# A nanobody against an LprI family protein

The target, a lysozyme inhibitor LprI family protein from Sphingomonadaceae, presents a helical surface where basic side chains, an aspartate and several amides lie among hydrophobic residues. A binder has to cover the nonpolar patches without burying charges or polar groups unpartnered. All structures and binding outcomes here come from computation, and none has been measured.

Target sequence: MSRRAHVMLVVLVGTFVEPAMGGGVMSPYATERQLRQCLARPANASTAAQVECQAAAGKAYDRRMNLAYAALLRRLSGPAAEKLRVAQRAWLRFRNANSEAGRALFATRQGTIYSPIFAAGQIATVRDRAIVLETQLRILAVDD

Starting nanobody: EVQLVESGGGLVQAGGSLRLSCVASGIDFFGGPTAWYRQPPGNERDWVATISFFSPEEADSVKGRFTVSRDNAKNTLYLQMNSLEPEDTATYYCWDQGESIWGQGTLVTVSS

Predicted starting complex, target first:
Amino acid sequence: MSRRAHVMLVVLVGTFVEPAMGGGVMSPYATERQLRQCLARPANASTAAQVECQAAAGKAYDRRMNLAYAALLRRLSGPAAEKLRVAQRAWLRFRNANSEAGRALFATRQGTIYSPIFAAGQIATVRDRAIVLETQLRILAVDD
Amino acid sequence: EVQLVESGGGLVQAGGSLRLSCVASGIDFFGGPTAWYRQPPGNERDWVATISFFSPEEADSVKGRFTVSRDNAKNTLYLQMNSLEPEDTATYYCWDQGESIWGQGTLVTVSS
Repeated sequence: MSRRAHVMLVVLVGTFVEPAMGGGVMSPYATERQLRQCLARPANASTAAQVECQAAAGKAYDRRMNLAYAALLRRLSGPAAEKLRVAQRAWLRFRNANSEAGRALFATRQGTIYSPIFAAGQIATVRDRAIVLETQLRILAVDD
Repeated sequence: EVQLVESGGGLVQAGGSLRLSCVASGIDFFGGPTAWYRQPPGNERDWVATISFFSPEEADSVKGRFTVSRDNAKNTLYLQMNSLEPEDTATYYCWDQGESIWGQGTLVTVSS
């Protein structure tokens, strides 16, 4: 009961249309291509430069996920939009718990290789979510 | 009840500084993407800064002047605004992705 009232209040207060971050749905491979190109540059051979390549991809997937989520909410009706909000909240809780568990695990290890492995896993989790949401957005566009 | 409450707005001279706060209640606010937006008088709401999973990101128009940060223990999102310009005059809103909610906003007025 009260959740519905709070959601409607939030919608009335906070449903300003956000500026578009670019045209429609992007190719799911563009960010990964840019990452591969960054990693392959001879100037980026060091571990520190490799981590920076990964961080840039992470930022891009983060932005893609947020844009796809917002776009889905704009296209969905009340009941379907609410199910998407529930799914995103559950995914956020999972991702955070998984990140904490991974951080705790790698804190038991010594060596420089574990930090890049942990970072890559964190990026992959967000990448996978972005691609799922973008796929859902493309599915909605099929019937246009 | 889930709420976001912004504070710290006010009147400031150009070149001045303000620090905005957004306190979340009813949730663990800071396990996901959180952001600051602003709505200048008579205009659409514009993105200002996000703190999310990998690193903070600020809009080009405020990069170098504004810094977003988060204190998970206090369930609080911050926006440090330095070198304020009259163009920064707006109502500033806090946003949380997990709950898809906005705060009620805090007004910042920058006088020349």

Numbering runs sequentially along each chain, not by an antibody scheme. Substitutions are always in the binder, and each round is compared with the parent sequence, the best design so far.

## The CDR2 and CDR3 contacts

Round 1 makes F54P and S100G. In CDR2, binder F54 lies against target G58, D62, Q122, I123 and V126, while S100 in CDR3 only grazes target Y69, L73 and R85. The variant is predicted to bind far worse and is dropped. It has no reliable pose, but losing a broad aromatic contact and constraining the loop with proline is a plausible cause.

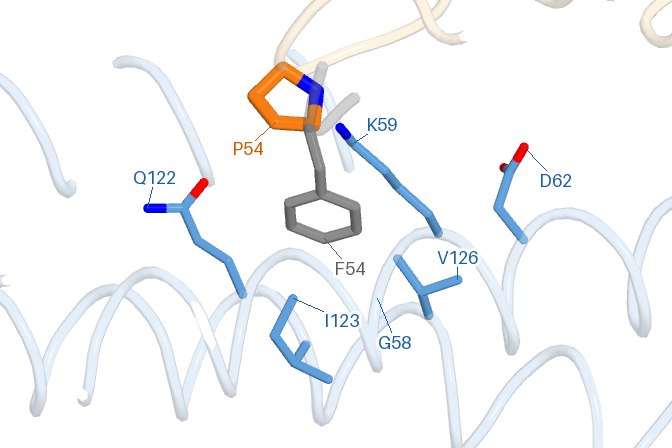
F54P beside target G58, D62, I123 and V126, with the old side chain gray, the new one orange and target residues blue. Each close-up shows one of several predicted models, with close polar atoms joined by dashes; the description keeps to bonds found in a majority of the models.

Round 2 combines E57D, G98T and E99D. Binder E57 and E99 form salt bridges with target R63 and R89 respectively, and G98 skims target R85, R89 and L92. Predicted binding is far better, making this the parent sequence. In a shifted pose, binder D57 pairs with target K59 and R63, and D99 keeps the bridge to R89. Binder T98 packs against target Q88, R89 and L92, with backbone hydrogen bonds to Y69 and R85. Filling the space beside glycine while preserving the charge pairs probably helps, though the substitutions cannot be credited separately.

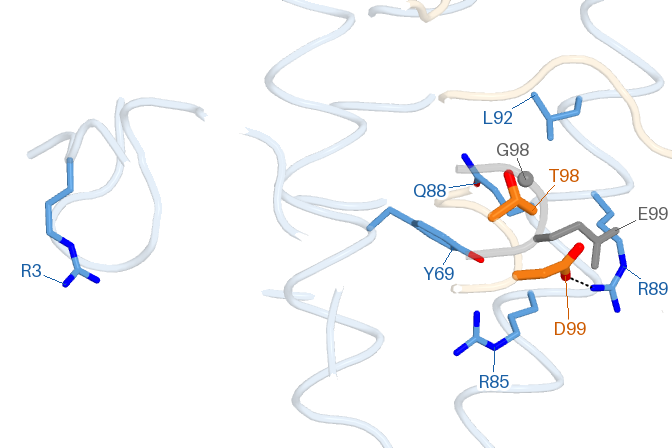
G98T and E99D with target Y69, R85, Q88, R89 and L92.

## CDR1 and the surroundings of target D62

Round 3 tries F30E and S100N. In CDR1, binder F30 rests on target L92 and R93, with a backbone hydrogen bond to N96; binder S100 hydrogen-bonds to target R85. Predicted binding is essentially unchanged, and the parent sequence stays. Binder E30 keeps the ring's contacts and adds a hydrogen bond to the target R93 backbone, while N100 loses target R85. Position 30 seems not to need an aromatic group.

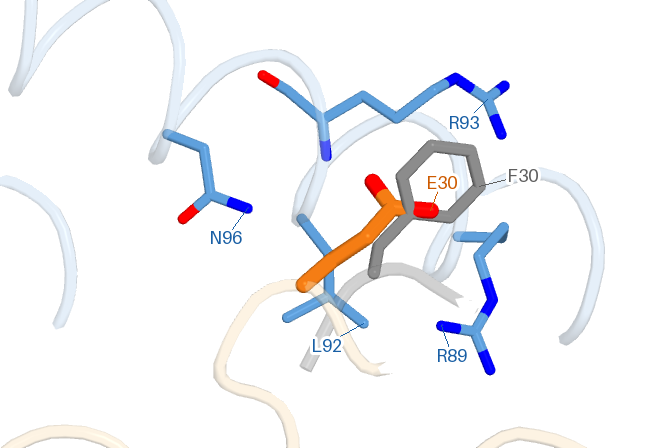
F30E beside target R89, L92, R93 and N96.

Round 4 introduces D28S, S52D and F54L. Binder D28 pairs with target R93, S52 hydrogen-bonds to target D62 and N66, and F54 covers the patch from target G58 to V126. This design is predicted to bind far worse and is discarded. No dependable pose emerges. An acid facing target D62 could repel it, and the lost charge pair and ring may add to the cost.

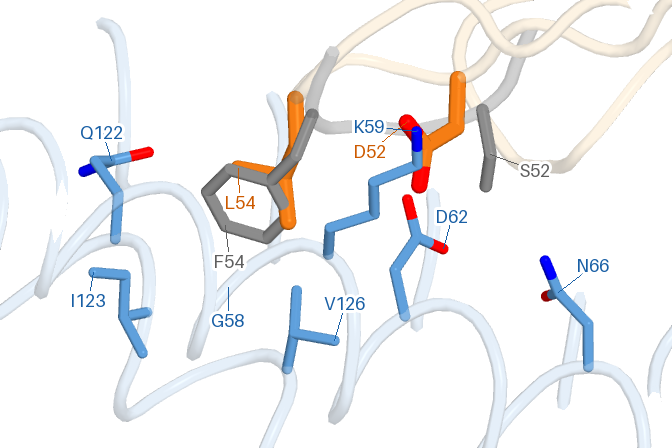
F54L and S52D, laid onto the earlier design's pose, near target D62, N66, I123 and V126.

Round 5 makes A35V, F53W, S55V and D99E. Binder A35 has no steady contact, F53 packs against target D62, M65, W91, L92 and R95, S55 brushes target K59, and D99 bridges to target R89. The prediction is for far worse binding, so none is kept. Tryptophan may be too bulky here, but the pose is too uncertain to tell.

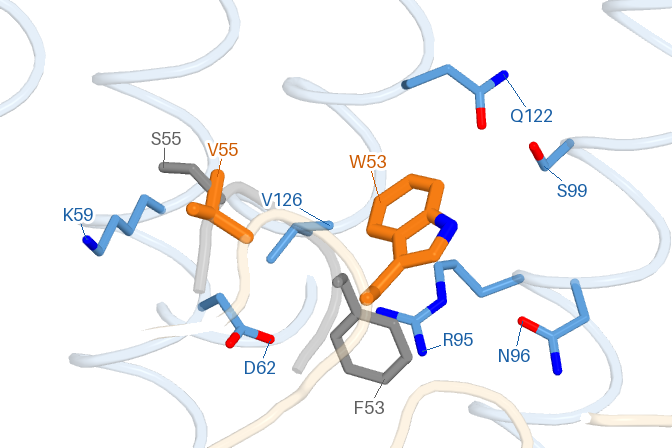
F53W and S55V near target K59, D62, R95 and V126.

Round 6 rewrites CDR2 with T50G, F54I, S55R and P56L. Binder T50 and P56 make no lasting contact, S55 grazes target K59, and F54 reaches target I123 and V126. Modelled binding is far worse, and the parent sequence stands. Binder I54 still meets target G58, K59 and D62 but misses the two hydrophobic residues. Binder R55 lies against target D62 and also K59 and R63, so like charges may compound the lost packing.

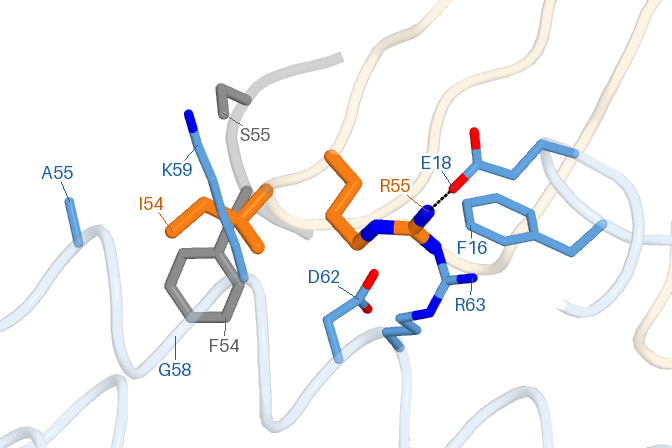
F54I and S55R among target F16, G58, K59, D62 and R63.

Round 7 brings F30R, F54Y, P56T and D99Q. Binder F30 sits on target L92 and R93, F54 occupies its patch, P56 has no steady partner, and D99 pairs with target R89. The variant is predicted to bind worse and is set aside. Binder Y54 keeps the packing and adds hydrogen bonds to target R95 and the Q122 backbone. Binder R30 trades its old packing for target N96 and a salt bridge with target E100, and Q99 holds target R89 without a charge. Losing that charge pair may outweigh the new bonds.

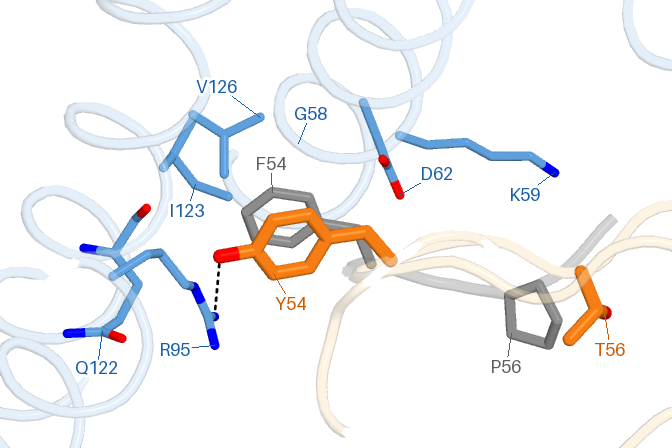
F54Y and P56T with target D62, R95, Q122, I123 and V126.

Round 8 pairs F30M with S52D. Binder F30 contacts target L92, R93 and N96, and S52 bonds to target D62 and N66. Binding is expected to be far worse, and both are rejected. Binder M30 preserves the old contacts, but D52 places its negative charge close to target D62, and binder F53 and F54 lose their backbone bonds to that aspartate. Repulsion is the likeliest explanation.

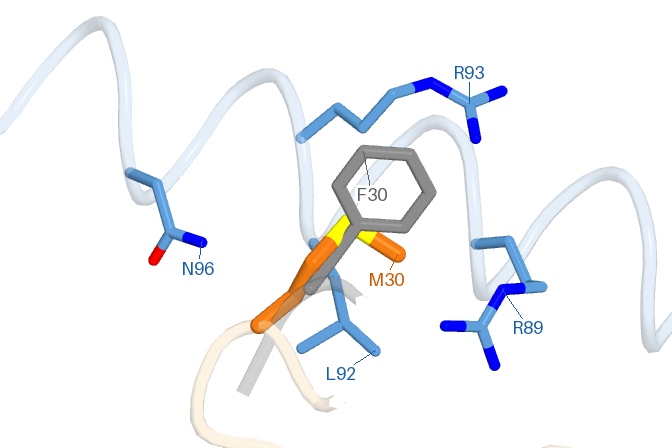
F30M beside target R89, L92, R93 and N96.

Round 9 makes I27L, F30E, F53A and P56I. Binder I27 and P56 lack steady contacts, F30 rests on target L92 and R93, and F53 is tucked against target M65, W91 and L92. This combination is predicted to bind better and becomes the parent sequence. Binder A53 gives up that packing and the pose shifts. Binder E30 gains a salt bridge with target R93 and hydrogen bonds to R95 and N96, while binder I101 and W102 reach target R4 and M8. Since F30E brought no net gain in round 3, the smaller residue 53 may be letting the loops settle differently.

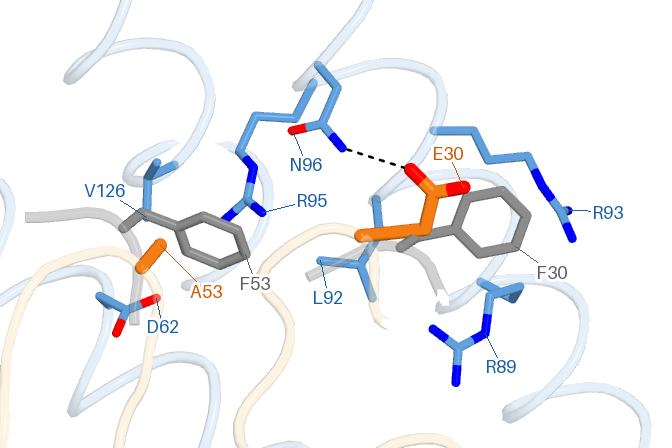
F30E and F53A near target D62, L92, R93, R95 and N96.

## Across the three loops

Round 10 tests S52G, D57E, Q97V and T98V. Binder S52 bonds to target D62, and D57 pairs with target R63. Binder Q97 packs against target Y69 and bonds to the N66 backbone, while T98 lies on target Q88, R89 and L92. Predicted binding is worse, so the parent sequence is retained. The polar links from binder positions 52, 57 and 97 all vanish, and V98 loses target L92. These losses probably add up.

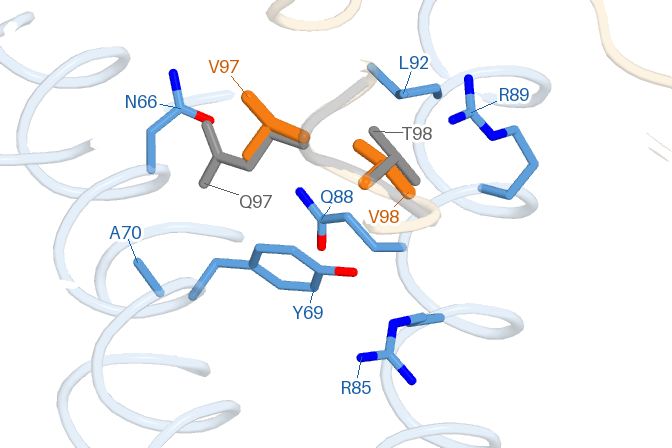
T98V and Q97V beside target N66, Y69, Q88, R89 and L92.

Round 11 makes G31T, F54V, D99N and I101V. Binder G31 skims target R95, F54 covers its usual patch, D99 pairs with target R89, and both D99 and I101 contact target R4. The design is predicted to bind far worse and goes no further. With no trustworthy pose, the missing ring and charge are only suspects.

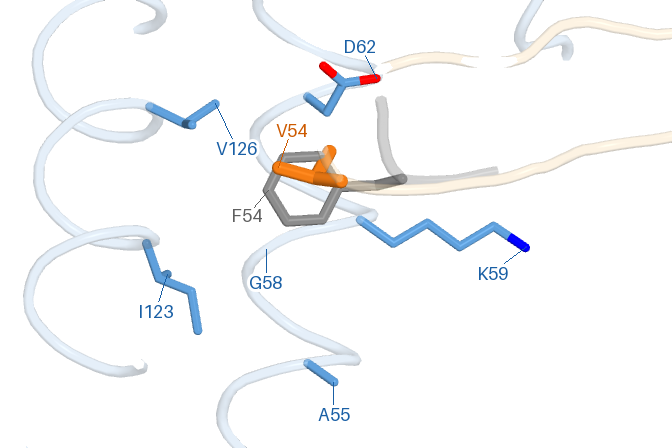
F54V near target G58, K59, D62, I123 and V126.

Round 12 introduces D28W, F29Y, S52R and F54Y. Binder D28 and F29 make backbone hydrogen bonds to target R89, S52 bonds to target D62, and F54 extends to target I123. Far worse binding is predicted, and all four are dropped. Binder W28 and Y29 lose steady contact, and Y54 misses target I123. Binder R52 hardly meets target D62 despite its opposite charge, suggesting that size matters there too.

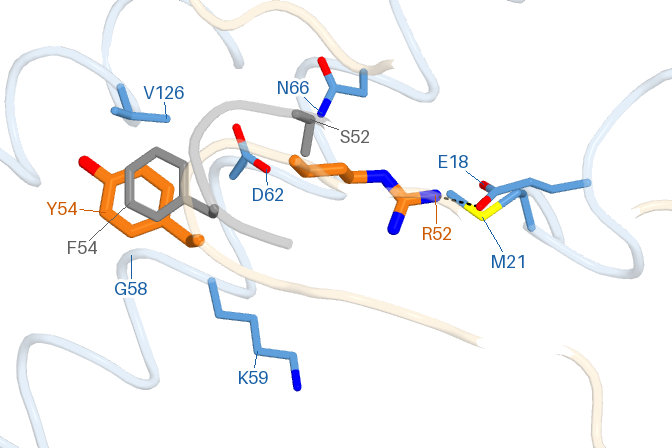
F54Y and S52R with target G58, K59, D62, N66 and V126.

Round 13 tries G31S and Q97F. Binder G31 grazes target R95, and Q97 contacts target N66 and Y69. The prediction hardly moves, and neither is adopted. Binder F97 packs against target L12, N66, Y69 and A70 but loses its hydrogen bond, while binder E30 loses several polar links. Added packing may roughly offset these losses.

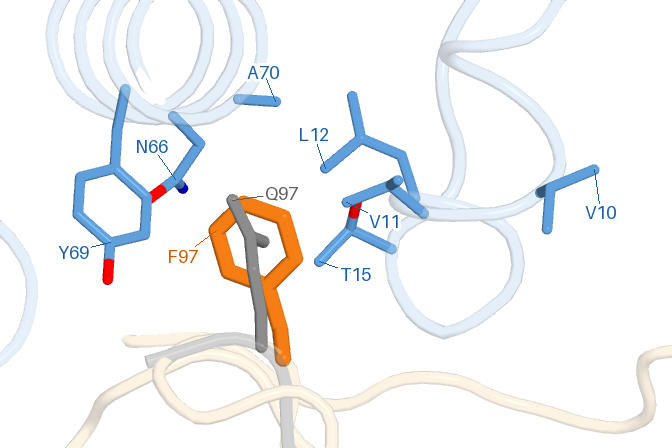
Q97F among target L12, N66, Y69 and A70.

Round 14 combines D28I and W95Y. Binder D28 bonds through its backbone to target R89, and W95 rests on target V10. The variant is predicted to bind about as well, leaving the parent sequence in place. Binder I28 keeps the bond, which needs no particular side chain. Binder Y95 loses target V10, so that contact appears dispensable.

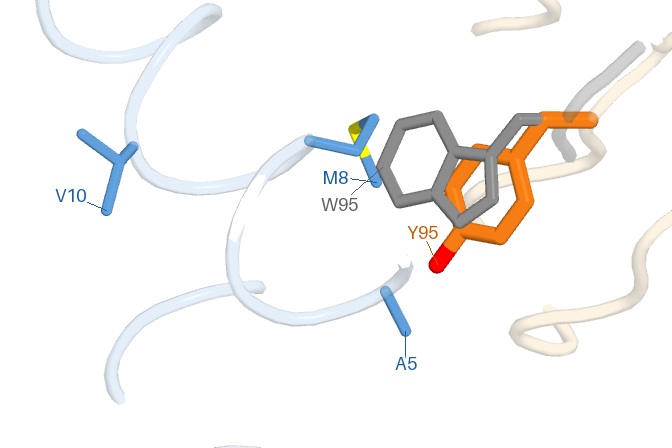
W95Y near target A5, M8 and V10.

## Around target R89

Round 15 makes L27I, A53Y and D99Y. Binder L27 brushes target R89, A53 lightly meets target D62 and R95, and D99 pairs with target R89. Computed binding is far worse, and the set is discarded. Binder Y53 reaches target R95 and Q122, while Y99 hydrogen-bonds to target R89 but cannot form a salt bridge. The lost charge, the added bulk at 53, or both may be responsible.

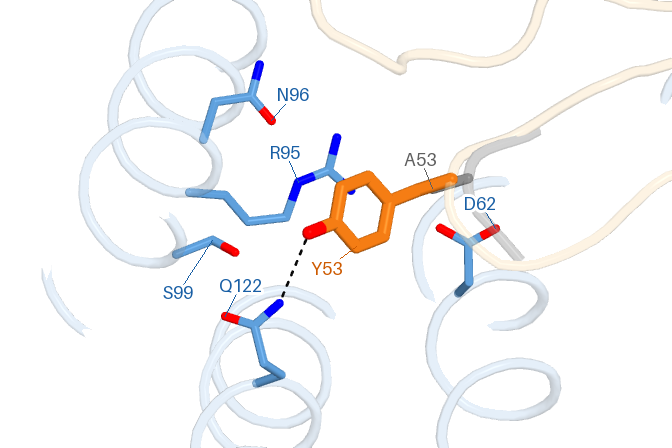
A53Y beside target D62, R95 and Q122.

Round 16 pairs L27I with G32S. Binder L27 is marginally in contact with target R89, as G32 is with target L92 and R95. The pair is predicted to bind better and is carried into the parent sequence. Binder I27 now packs against target R89, while S32 only grazes R89 and L92. Binder E30 moves onto target N96 and loses its bridge to R93. The contacts do not clearly explain the gain, especially as I27 made no steady contact in round 15.

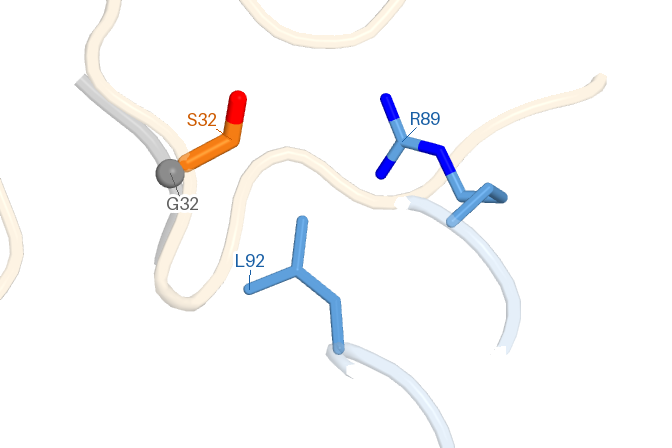
G32S near target R89 and L92.

Round 17 makes S32E and D57S. Binder S32 skims target R89 and L92, and D57 pairs with target R63. Predicted binding turns out worse, so neither stays. Binder E32 gains a salt bridge with target R89, but S57 loses steady contact. Another acid at an arginine that already has partners seems not to repay leaving target R63 unpaired.

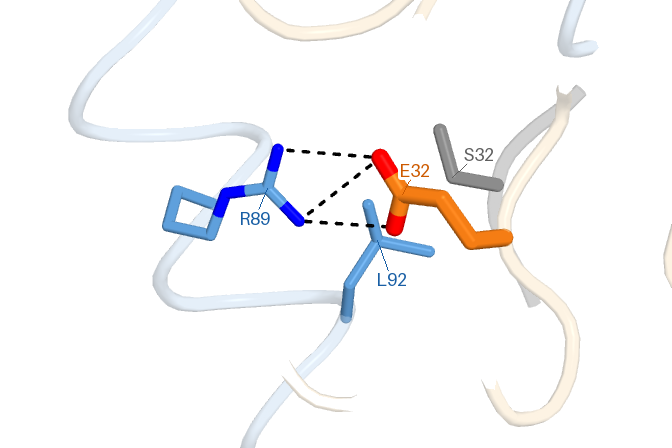
S32E beside target R89 and L92.

Round 18 combines T98V and D99Y. Binder T98 lies against target Q88, R89 and L92, and D99 pairs with target R89. The variant is predicted to bind far worse and is rejected. Binder V98 keeps the threonine's contacts, whereas Y99 merely packs against target R89, and binder I27, D28 and D96 lose their hold on that arginine. This points to the missing aspartate, though it is not changed alone.

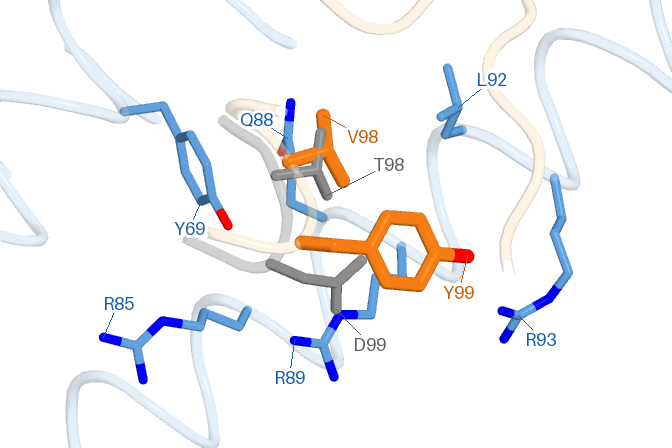
T98V and D99Y with target Y69, Q88, R89 and L92.

## What the target asks of a binder

The best design comes from round 16 and carries F30E, G32S, F53A, P56I, E57D, G98T and E99D. It is predicted to bind far better than the start, with a confidently modelled interface.

Final nanobody: EVQLVESGGGLVQAGGSLRLSCVASGIDFEGSPTAWYRQPPGNERDWVATISAFSIDEADSVKGRFTVSRDNAKNTLYLQMNSLEPEDTATYYCWDQTDSIWGQGTLVTVSS

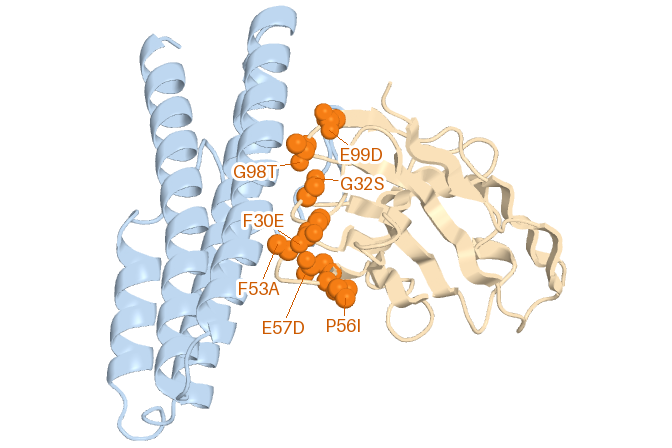
The final complex, with the target pale blue, the binder pale orange and side chains that differ from the start as orange spheres.

Because substitutions always come in groups, preferences at single positions are inferences. In CDR2, the predictions favor phenylalanine at binder position 54 on the patch around target G58 and I123, a small hydrogen-bonding serine at 52 facing target D62, and aspartate at 57 for target R63. Alanine suffices at 53.

In CDR3, they favor threonine at binder position 98 against target Q88, R89 and L92, with Q97 on target Y69 and S100 bonded to target R85. Target R89 is the hub, paired with binder D96 and D99 and held from CDR1 by I27 and the D28 backbone. Binder position 30 bonds to target N96 through its backbone and tolerates varied side chains.

The predictions argue against an acid or a long side chain at binder position 52, replacing F54, enlarging residue 53, or removing the negative charge at 57 or 99.